# Mutating a minibinder against a TfoX domain protein

The target is a TfoX N-terminal domain-containing protein from Actinomycetes.

Target sequence: MPRGTAGRDAPGMTYDRELADRVRAALSAEPGVTEKAMFGGLAFLVDGSLAVAASGKGGLMVRCDPARADELTAADGVARMVMRGKEMDGWLRVTDDVVDDEDALRRWVAVGRDVARQKDPLAPHRSHARGGPLRGGRSITSP

Starting binder: GREEYRKSLRELRRLVDEYEKSGKNPKIRKKIGEKLDEIMDRFSDKYNIREMDELIEIFMALFD

Folding the sequences together gives this model.
Amino acid sequence: MPRGTAGRDAPGMTYDRELADRVRAALSAEPGVTEKAMFGGLAFLVDGSLAVAASGKGGLMVRCDPARADELTAADGVARMVMRGKEMDGWLRVTDDVVDDEDALRRWVAVGRDVARQKDPLAPHRSHARGGPLRGGRSITSP
Amino acid sequence: GREEYRKSLRELRRLVDEYEKSGKNPKIRKKIGEKLDEIMDRFSDKYNIREMDELIEIFMALFD
């Protein structure tokens, strides 16, 4: 968490600061929220897991259920995060135009929050039922 | 599987530490990128959300 805030109004932080303040307000009633300054922006962790970040490169980075990535990226201004030339199914970038709407911001923040609170990981490539009801813990048949 | 993934994360952490101690040597940064690529190719669909956070943080700090 940022403490001892020499230079807290530095010009390089102006863009992220406004979005970060709005994300903070959207999460203000949530227990277990911490903040981590990184990559020229501000990350919000929920129960110790990264949920959303106010990116220094613009927009909001949002954790998502990989099984919902096709659905969620159908919206204009929402795309998979690209890491070293590869799309990441469990991470979205949401443009400033989308999150300028306060209701949209709250909805996207809730998406990231809800995934970050889950105790068991969502399988990144398990988008549908995989032919058995017991995929959550231990498979009856090994692959 | 999980043990192999954790071993790969330890190597990644070691490379990040070397990078910082070397004064941000670009050859070490390149090795970090290659290790990230390897981990993403081999493990990205197998491990929980929290184990992926560290990869995302390192990527965003050094490459984004």

All structures and binding outcomes here are computed predictions, not laboratory measurements.

## Methionine 40 to isoleucine, aspartate 45 to glutamate

In the starting binder, the first parent, Met40 rests on target Met83 and Lys86, while binder Asp45 has no steady partner. How does this mutant compare?

Result: It ranks about level, so the parent stays. Binder Ile40 keeps only target Met83, and binder Glu45 grazes target Pro124.

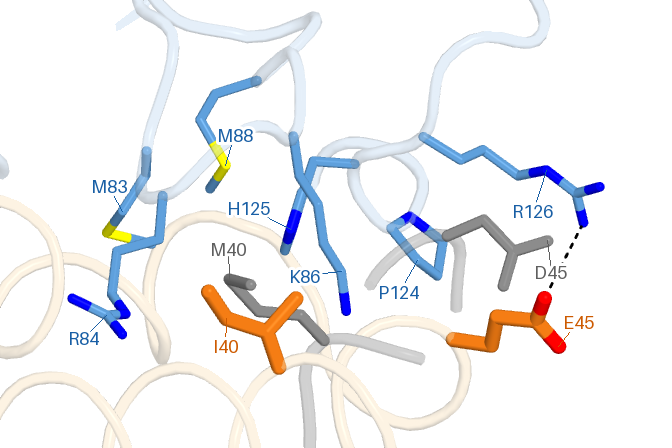
Methionine 40 to isoleucine and aspartate 45 to glutamate (old gray, new orange), with target Met83, Lys86 and Pro124 (blue). In every panel, a dashed line is a polar contact in that particular model; only those that persist from model to model count as bonds in the text.

## Methionine 40 to leucine, glutamate 57 to leucine

Binder Glu57 forms a salt bridge with target Lys36 and touches target Met38. What if it and binder Met40, on target Met83 and Lys86, become leucines?

Result: The mutant ranks higher and becomes the parent. Binder Leu40 meets target Met83 and Arg84, and binder Leu57 meets target Leu50. Nonpolar packing may outweigh the lost salt bridges to target Lys36 and Lys86.

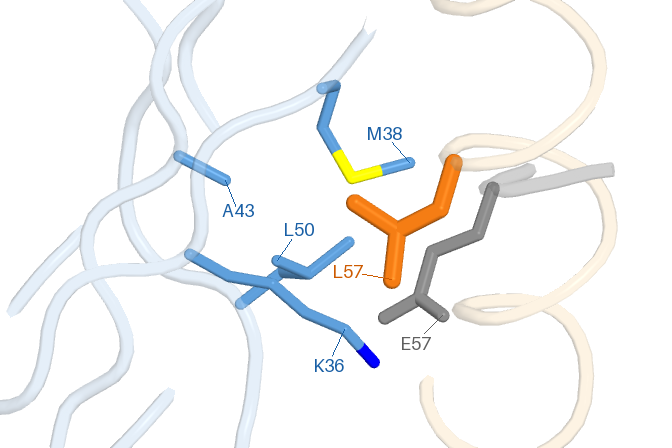
Glutamate 57 to leucine, with target Lys36, Met38 and Leu50.

## Glutamate 20 to valine, leucine 36 to glutamate, aspartate 53 to histidine

Binder Glu20 touches target Phe39, and binder Leu36 touches target Arg84. Binder Asp53 hydrogen-bonds to target Leu50's backbone and pairs with target Arg63. What does replacing all three do?

Result: Binding is far less likely, by the model, and no reliable pose emerges. Losing the aspartate's polar contacts is one possible cause.

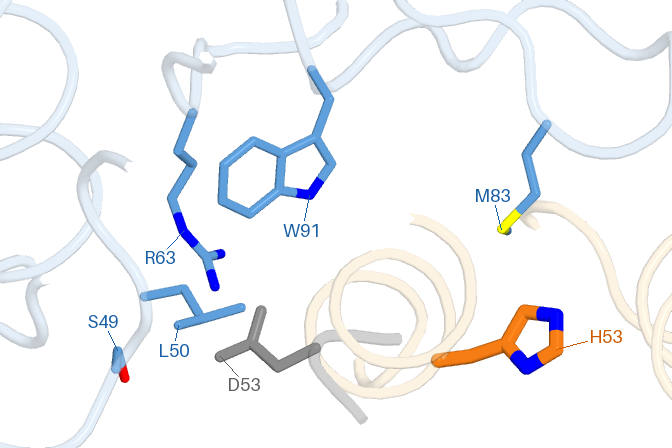
Aspartate 53 to histidine, laid onto the parent's pose, with target Leu50 and Arg63.

## Phenylalanine 59 to leucine, methionine 60 to arginine

Binder Phe59 lies against target Met81, Met83 and Arg84, and binder Met60 against target Ala53 and Met61. How do leucine and arginine fare here?

Result: The mutant ranks far lower and cannot be placed with confidence. Arginine may bring charge into a nonpolar patch.

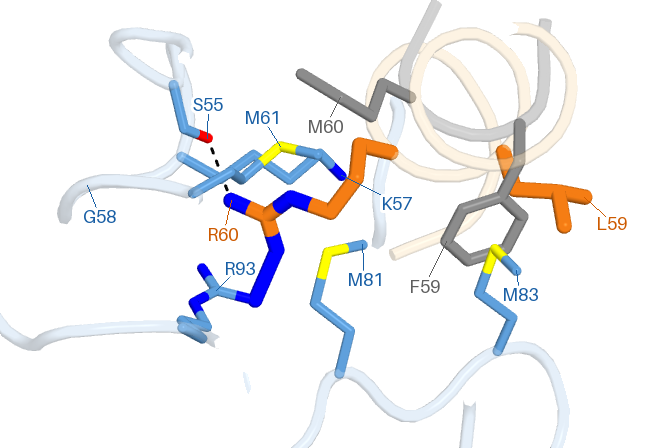
Phenylalanine 59 to leucine and methionine 60 to arginine, with target Met61, Met81 and Met83.

## Isoleucine 49 to methionine, arginine 50 to lysine, aspartate 53 to lysine

Binder Ile49 touches target Gly90 and Trp91, binder Arg50 hydrogen-bonds to target Ser49, Ala116 and Gln118, and binder Asp53 holds target Leu50 and Arg63. Where does this mutant rank?

Result: It ranks lower, with an uncertain pose. Reversing the charge opposite target Arg63 plausibly contributes.

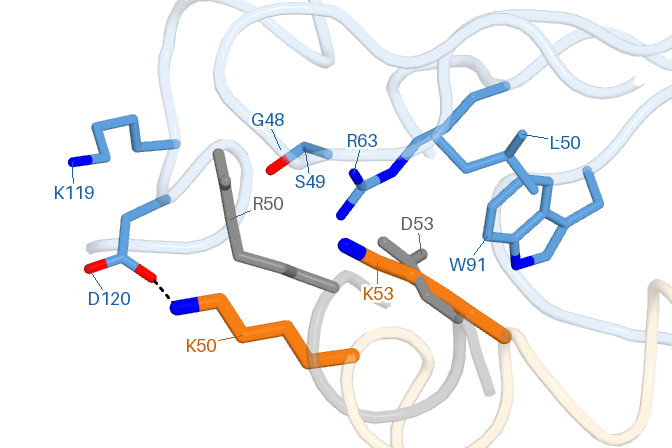
Arginine 50 and aspartate 53 to lysine, with target Ser49, Leu50 and Arg63.

## Phenylalanine 59 to leucine

What if binder Phe59, on target Met81, Met83 and Arg84, changes alone?

Result: This mutant comes out ahead in the prediction and is the new parent. The pose shifts: binder Leu59 trades target Met81 for Met88, binder Asp41 regains its salt bridge to target Lys86, and binder Asn48 hydrogen-bonds to target Arg63. The smaller side chain may allow better seating. This also points to binder Arg60 as the problem in the earlier pair.

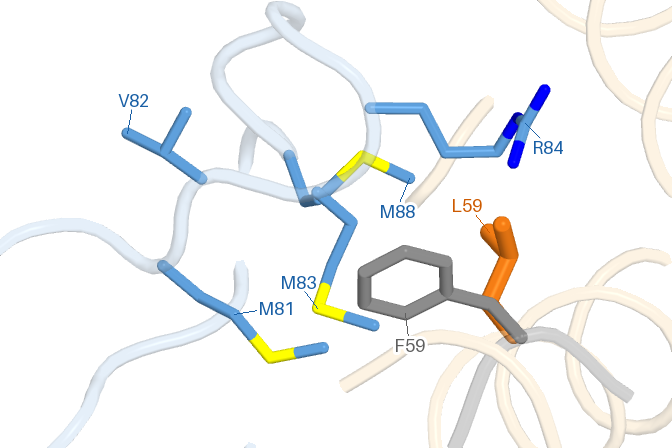
Phenylalanine 59 to leucine, with target Met81, Met83, Arg84 and Met88.

## Aspartate 37 to lysine, isoleucine 56 to leucine

Binder Asp37 pairs with target Arg84, and binder Ile56 sits against target Leu50 and Trp91. What follows a change of charge at one and shape at the other?

Result: The mutant comes out behind in the prediction, in a different pose. Binder Lys37 lies near the equally positive target Arg84, and binder Leu56 has no steady contact. Repulsion and lost packing may both count.

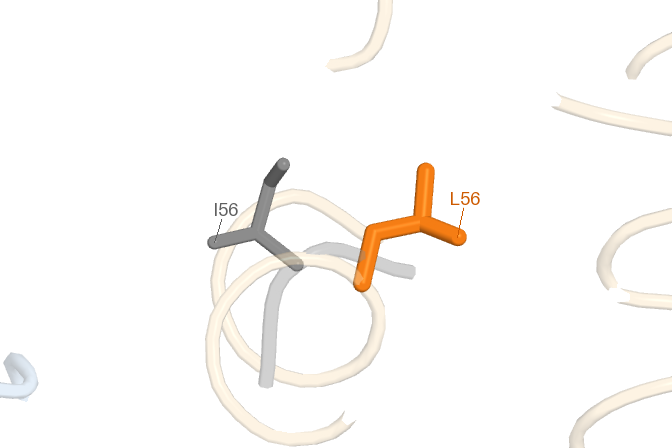
Isoleucine 56 to leucine, with the parent laid onto the new pose and no target residue near enough to draw.

## Tyrosine 19 to arginine, isoleucine 58 to tyrosine, phenylalanine 63 to tyrosine

Binder Tyr19 rests on target Phe39, binder Ile58 grazes target Met38, and binder Phe63 touches target Arg84. How do more polar replacements compare?

Result: They rank lower. Binder Tyr63 adds a hydrogen bond to target Arg84, but binder Arg19 hardly reaches target Phe39, and binder Leu59 and Ala61 lose packing. The new bond apparently cannot compensate.

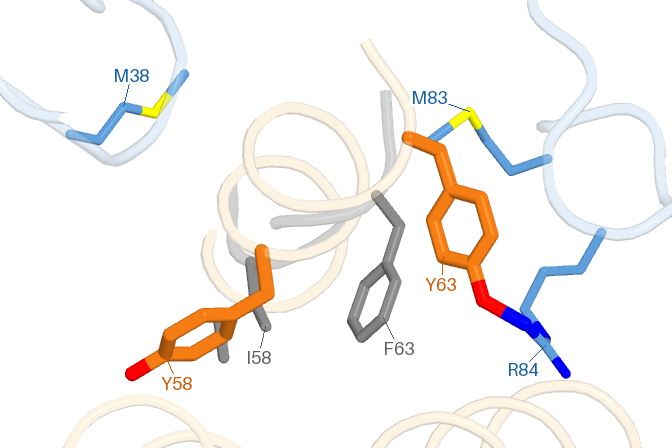
Isoleucine 58 and phenylalanine 63 to tyrosine, with target Met38, Met83 and Arg84.

## Isoleucine 49 to arginine, methionine 52 to glutamine, leucine 59 to tyrosine

Binder Ile49 just brushes target Arg63, binder Met52 has no steady partner, and binder Leu59 touches target Met83, Arg84 and Met88. What do these mutations do?

Result: By the model, the mutant is more likely to bind, and it becomes the parent. In a shifted pose, binder Arg49 hydrogen-bonds to the backbone of target Val115, Ala116 and Lys119, despite the like charge of nearby target Arg63. Binder Gln52 touches target Met88 and bonds to target Asp89's backbone, while binder Tyr59 reaches target Met81. The backbone bonds may explain the gain, though no mutation is isolated.

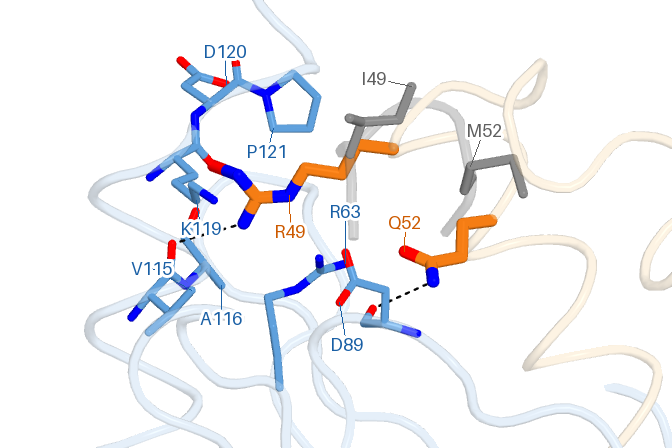
Isoleucine 49 to arginine and methionine 52 to glutamine, with target Arg63, Asp89, Val115 and Ala116.

## Arginine 49 to isoleucine, arginine 50 to glutamate, tyrosine 59 to phenylalanine

Binder Arg49 bonds to the backbone around target Ala116, binder Arg50 now lacks steady contact, and binder Tyr59 covers target Met81, Met83 and Arg84. How does this combination fare?

Result: It ranks lower. The pose shifts, and although binder Phe59 keeps the ring's contacts, binder Ile49 has no steady partner and binder Gln52 bonds to target Trp91 instead of Asp89. The lost backbone bonds probably matter.

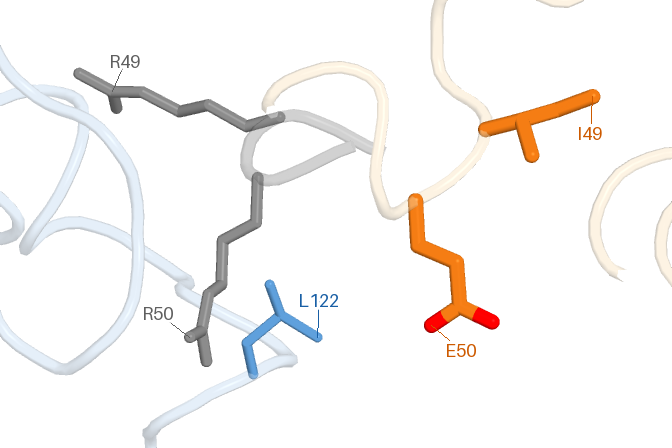
Arginine 49 to isoleucine and arginine 50 to glutamate, with target Leu122 and the parent laid onto the new pose.

## Aspartate 53 to tyrosine, leucine 57 to arginine, aspartate 64 to valine

Binder Asp53 pairs with target Arg63, binder Leu57 touches target Met38 and Leu50, and binder Asp64 engages target Ser55, Lys57 and Arg93. What happens when all three change?

Result: The prediction puts the mutant far behind, without a dependable pose. It removes two acids facing arginines and puts charge against nonpolar residues, either of which could hurt.

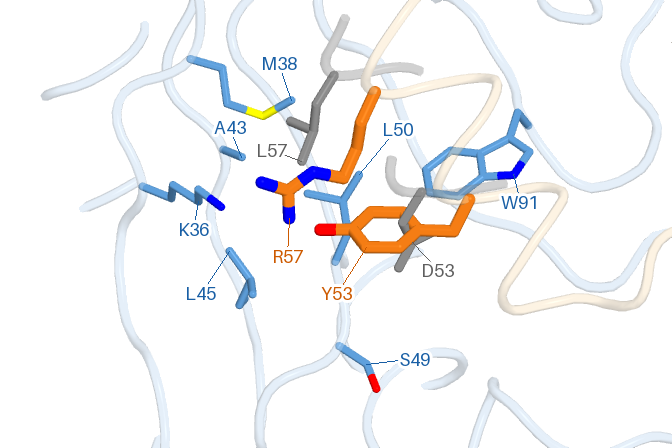
Aspartate 53 to tyrosine and leucine 57 to arginine, with target Lys36, Met38 and Leu50.

## Glutamate 20 to glutamine, arginine 49 to leucine

Binder Glu20 touches target Phe39, and binder Arg49 bonds to target Val115, Ala116 and Lys119. How do uncharged replacements compare?

Result: They rank far lower. Neither new residue makes steady contact, and binder Gln52 loses its bond to target Asp89. Leucine's side chain cannot donate hydrogen bonds, a likely part of the cost.

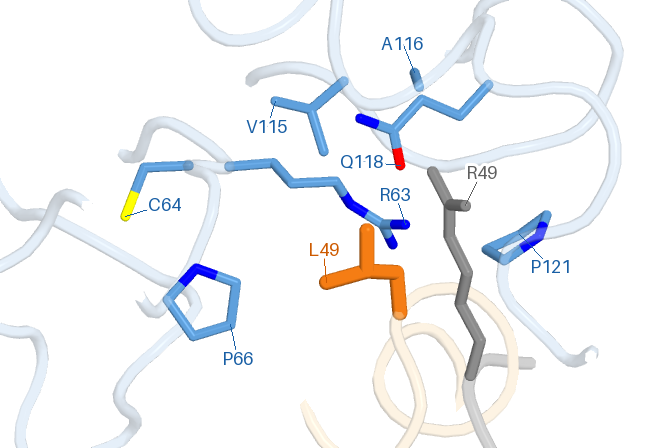
Arginine 49 to leucine, with target Arg63, Val115 and Ala116.

## Leucine 36 to glutamine, tyrosine 59 to leucine, methionine 60 to leucine

Binder Leu36 touches target Arg84, binder Tyr59 covers target Met81, Met83 and Arg84, and binder Met60 meets target Ala53 and Met61. What does reshaping this surface do?

Result: The model finds binding far less likely. Binder Gln36 keeps its contact, but binder Leu59 touches only target Met83 and Met88. Binder Leu60 loses target Ala53 while gaining a backbone bond to target Gly40. Since leucine at 59 helped earlier, the cost may lie in the other mutations or the changed surroundings.

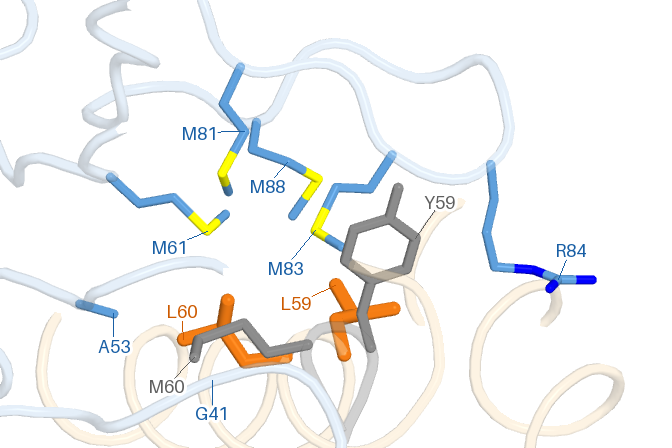
Tyrosine 59 and methionine 60 to leucine, with target Ala53, Met61, Met81 and Met83.

## Aspartate 41 to serine, aspartate 45 to glycine, arginine 50 to lysine

Binder Asp41, Asp45 and Arg50 have no steady target contacts. Does changing them matter?

Result: The mutant ranks higher and takes over as parent. Binder Ser41 grazes target Lys86, while the other two stay unengaged. Binder Ala61 gains target Met38, and binder Arg49 loses target Pro121. These small changes do not explain the improvement.

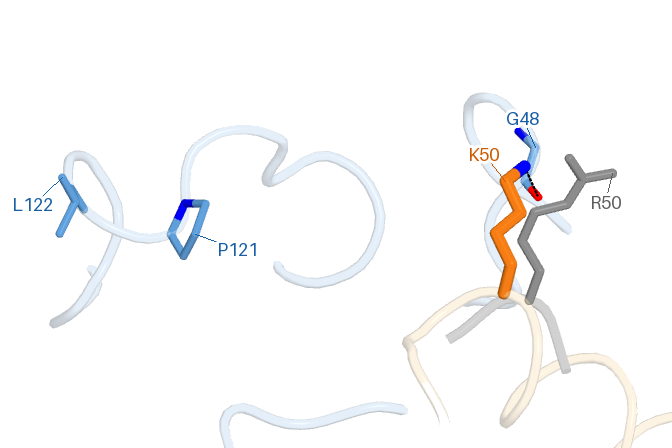
Arginine 50 to lysine, with target Gly48, Pro121 and Leu122.

## Leucine 40 to tryptophan, isoleucine 56 to serine

Binder Leu40 touches target Met83, Lys86 and Met88, and binder Ile56 touches target Leu50 and Trp91. What if one grows and the other shrinks?

Result: The mutant falls behind in the prediction. Binder Trp40 keeps only target Met88, and binder Ser56 hydrogen-bonds to target Trp91 but loses target Leu50. Poorer nonpolar packing is the likely reason.

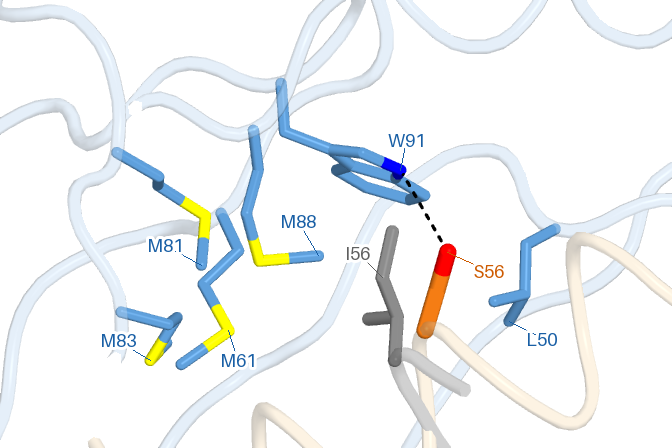
Isoleucine 56 to serine, with target Leu50 and Trp91.

## Glutamine 52 to histidine

Binder Gln52 rests on target Met88 and bonds to target Asp89's backbone. How does histidine compare?

Result: This single mutation ranks far lower. Binder His52 only brushes target Asp89, and binder Leu40, Met60 and Ala61 lose contacts. The rigid ring probably cannot reproduce glutamine's hydrogen-bond geometry.

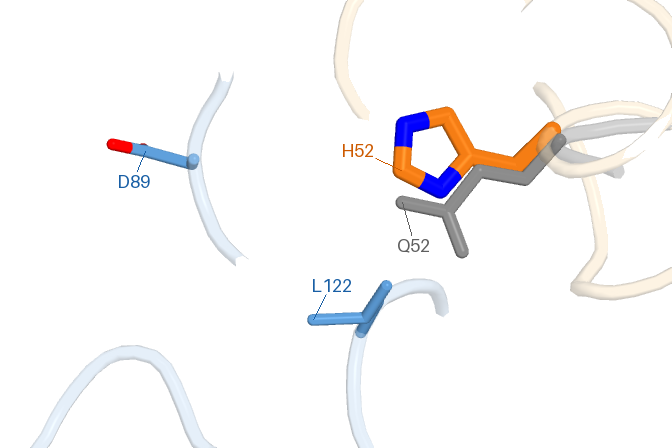
Glutamine 52 to histidine, with target Asp89 and Leu122 and the parent laid onto the new pose.

## Glutamine 52 to lysine, aspartate 53 to glutamate

Binder Gln52 engages target Met88 and Asp89, and binder Asp53 engages target Leu50 and Arg63. What do longer side chains do?

Result: Binding is less likely, by the model. Both replacements keep those partners, so the contacts explain little, although binder Ile56 slips off target Leu50.

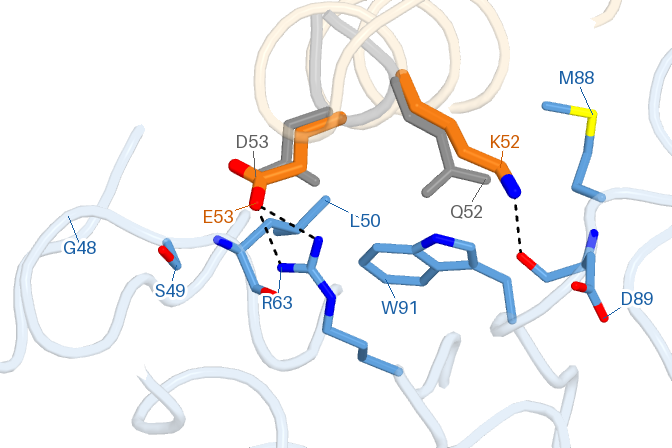
Glutamine 52 to lysine and aspartate 53 to glutamate, with target Leu50, Arg63, Met88 and Asp89.

## Serine 41 to aspartate, glutamine 52 to asparagine, tyrosine 59 to phenylalanine

Binder Ser41 grazes target Lys86, binder Gln52 engages target Met88 and Asp89, and binder Tyr59 covers target Met81, Met83 and Arg84. Where does this mutant land?

Result: It comes out behind in the prediction. Binder Asp41 forms a salt bridge with target Lys86, and binder Phe59 keeps the ring's contacts. Binder Asn52 bonds to target Trp91 instead of Asp89, perhaps being too short to reach that backbone.

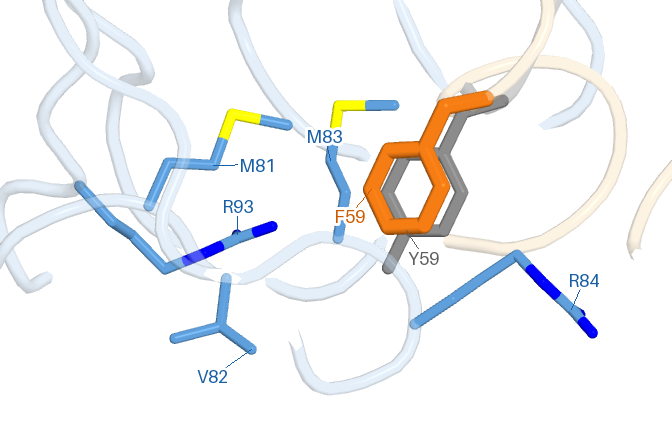
Tyrosine 59 to phenylalanine, with target Met81, Met83 and Arg84.

## Arginine 49 to lysine, glutamine 52 to histidine, leucine 55 to phenylalanine

Binder Arg49 bonds to the backbone of target Val115, Ala116 and Gln118, binder Gln52 to that of target Asp89, and binder Leu55 skims target Met83. How does this trio fare?

Result: It ranks far lower. Binder Lys49 preserves arginine's contacts, binder Phe55 has no steady partner, and binder His52 touches target Met88 and Trp91 without the backbone bond. Histidine, already costly alone, is the likeliest cause.

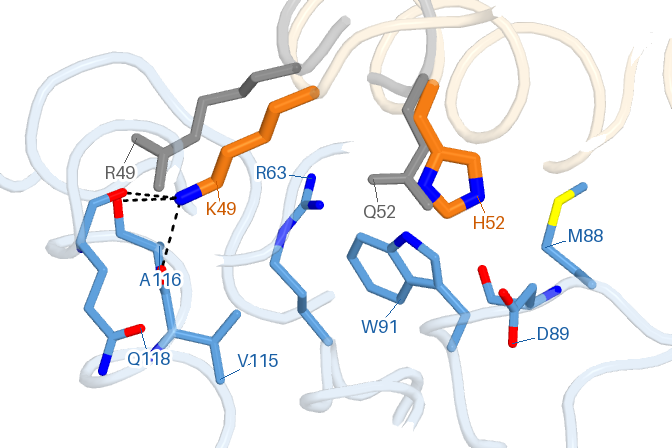
Arginine 49 to lysine and glutamine 52 to histidine, with target Arg63, Met88, Asp89 and Ala116 and the parent laid onto the new pose.

## What the target wants from a binder

The best design is the parent made by aspartate 41 to serine, aspartate 45 to glycine and arginine 50 to lysine. It also inherits Leu40, Arg49, Gln52, Leu57 and Tyr59, and it ranks far higher than the start, with a confidently predicted interface.

Final binder: GREEYRKSLRELRRLVDEYEKSGKNPKIRKKIGEKLDEILSRFSGKYNRKEQDELILIYMALFD

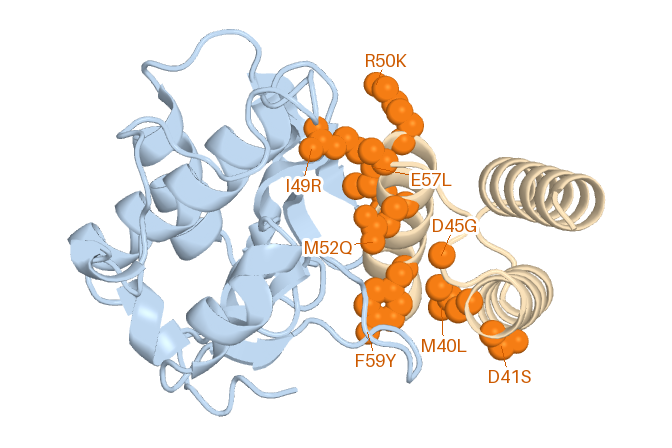
The final complex, with the target pale blue, the binder pale orange and side chains that differ from the start as orange spheres.

The predictions favor an interface carried mainly by the binder's third helix. Nonpolar binder Ile56, Leu57, Met60 and Ala61 cover target Met38, Leu50, Met61 and Trp91. Binder Tyr59, helped by Leu40 on the second helix, lies against the target's methionine-rich loop.

Around this core, they favor long hydrogen-bond donors that reach the target's backbone: arginine at binder position 49 and glutamine at 52. They also favor aspartates at binder positions 37, 53 and 64, facing target Arg84, Arg63 and Arg93 respectively.

The clearest thing to avoid in the binder is histidine at 52. Mutants with positive charge at 37, 53, 57 or 60, with Arg49 made nonpolar, or with Leu40 or Ile56 reshaped also rank lower, though those mutations come in groups and their separate effects remain uncertain.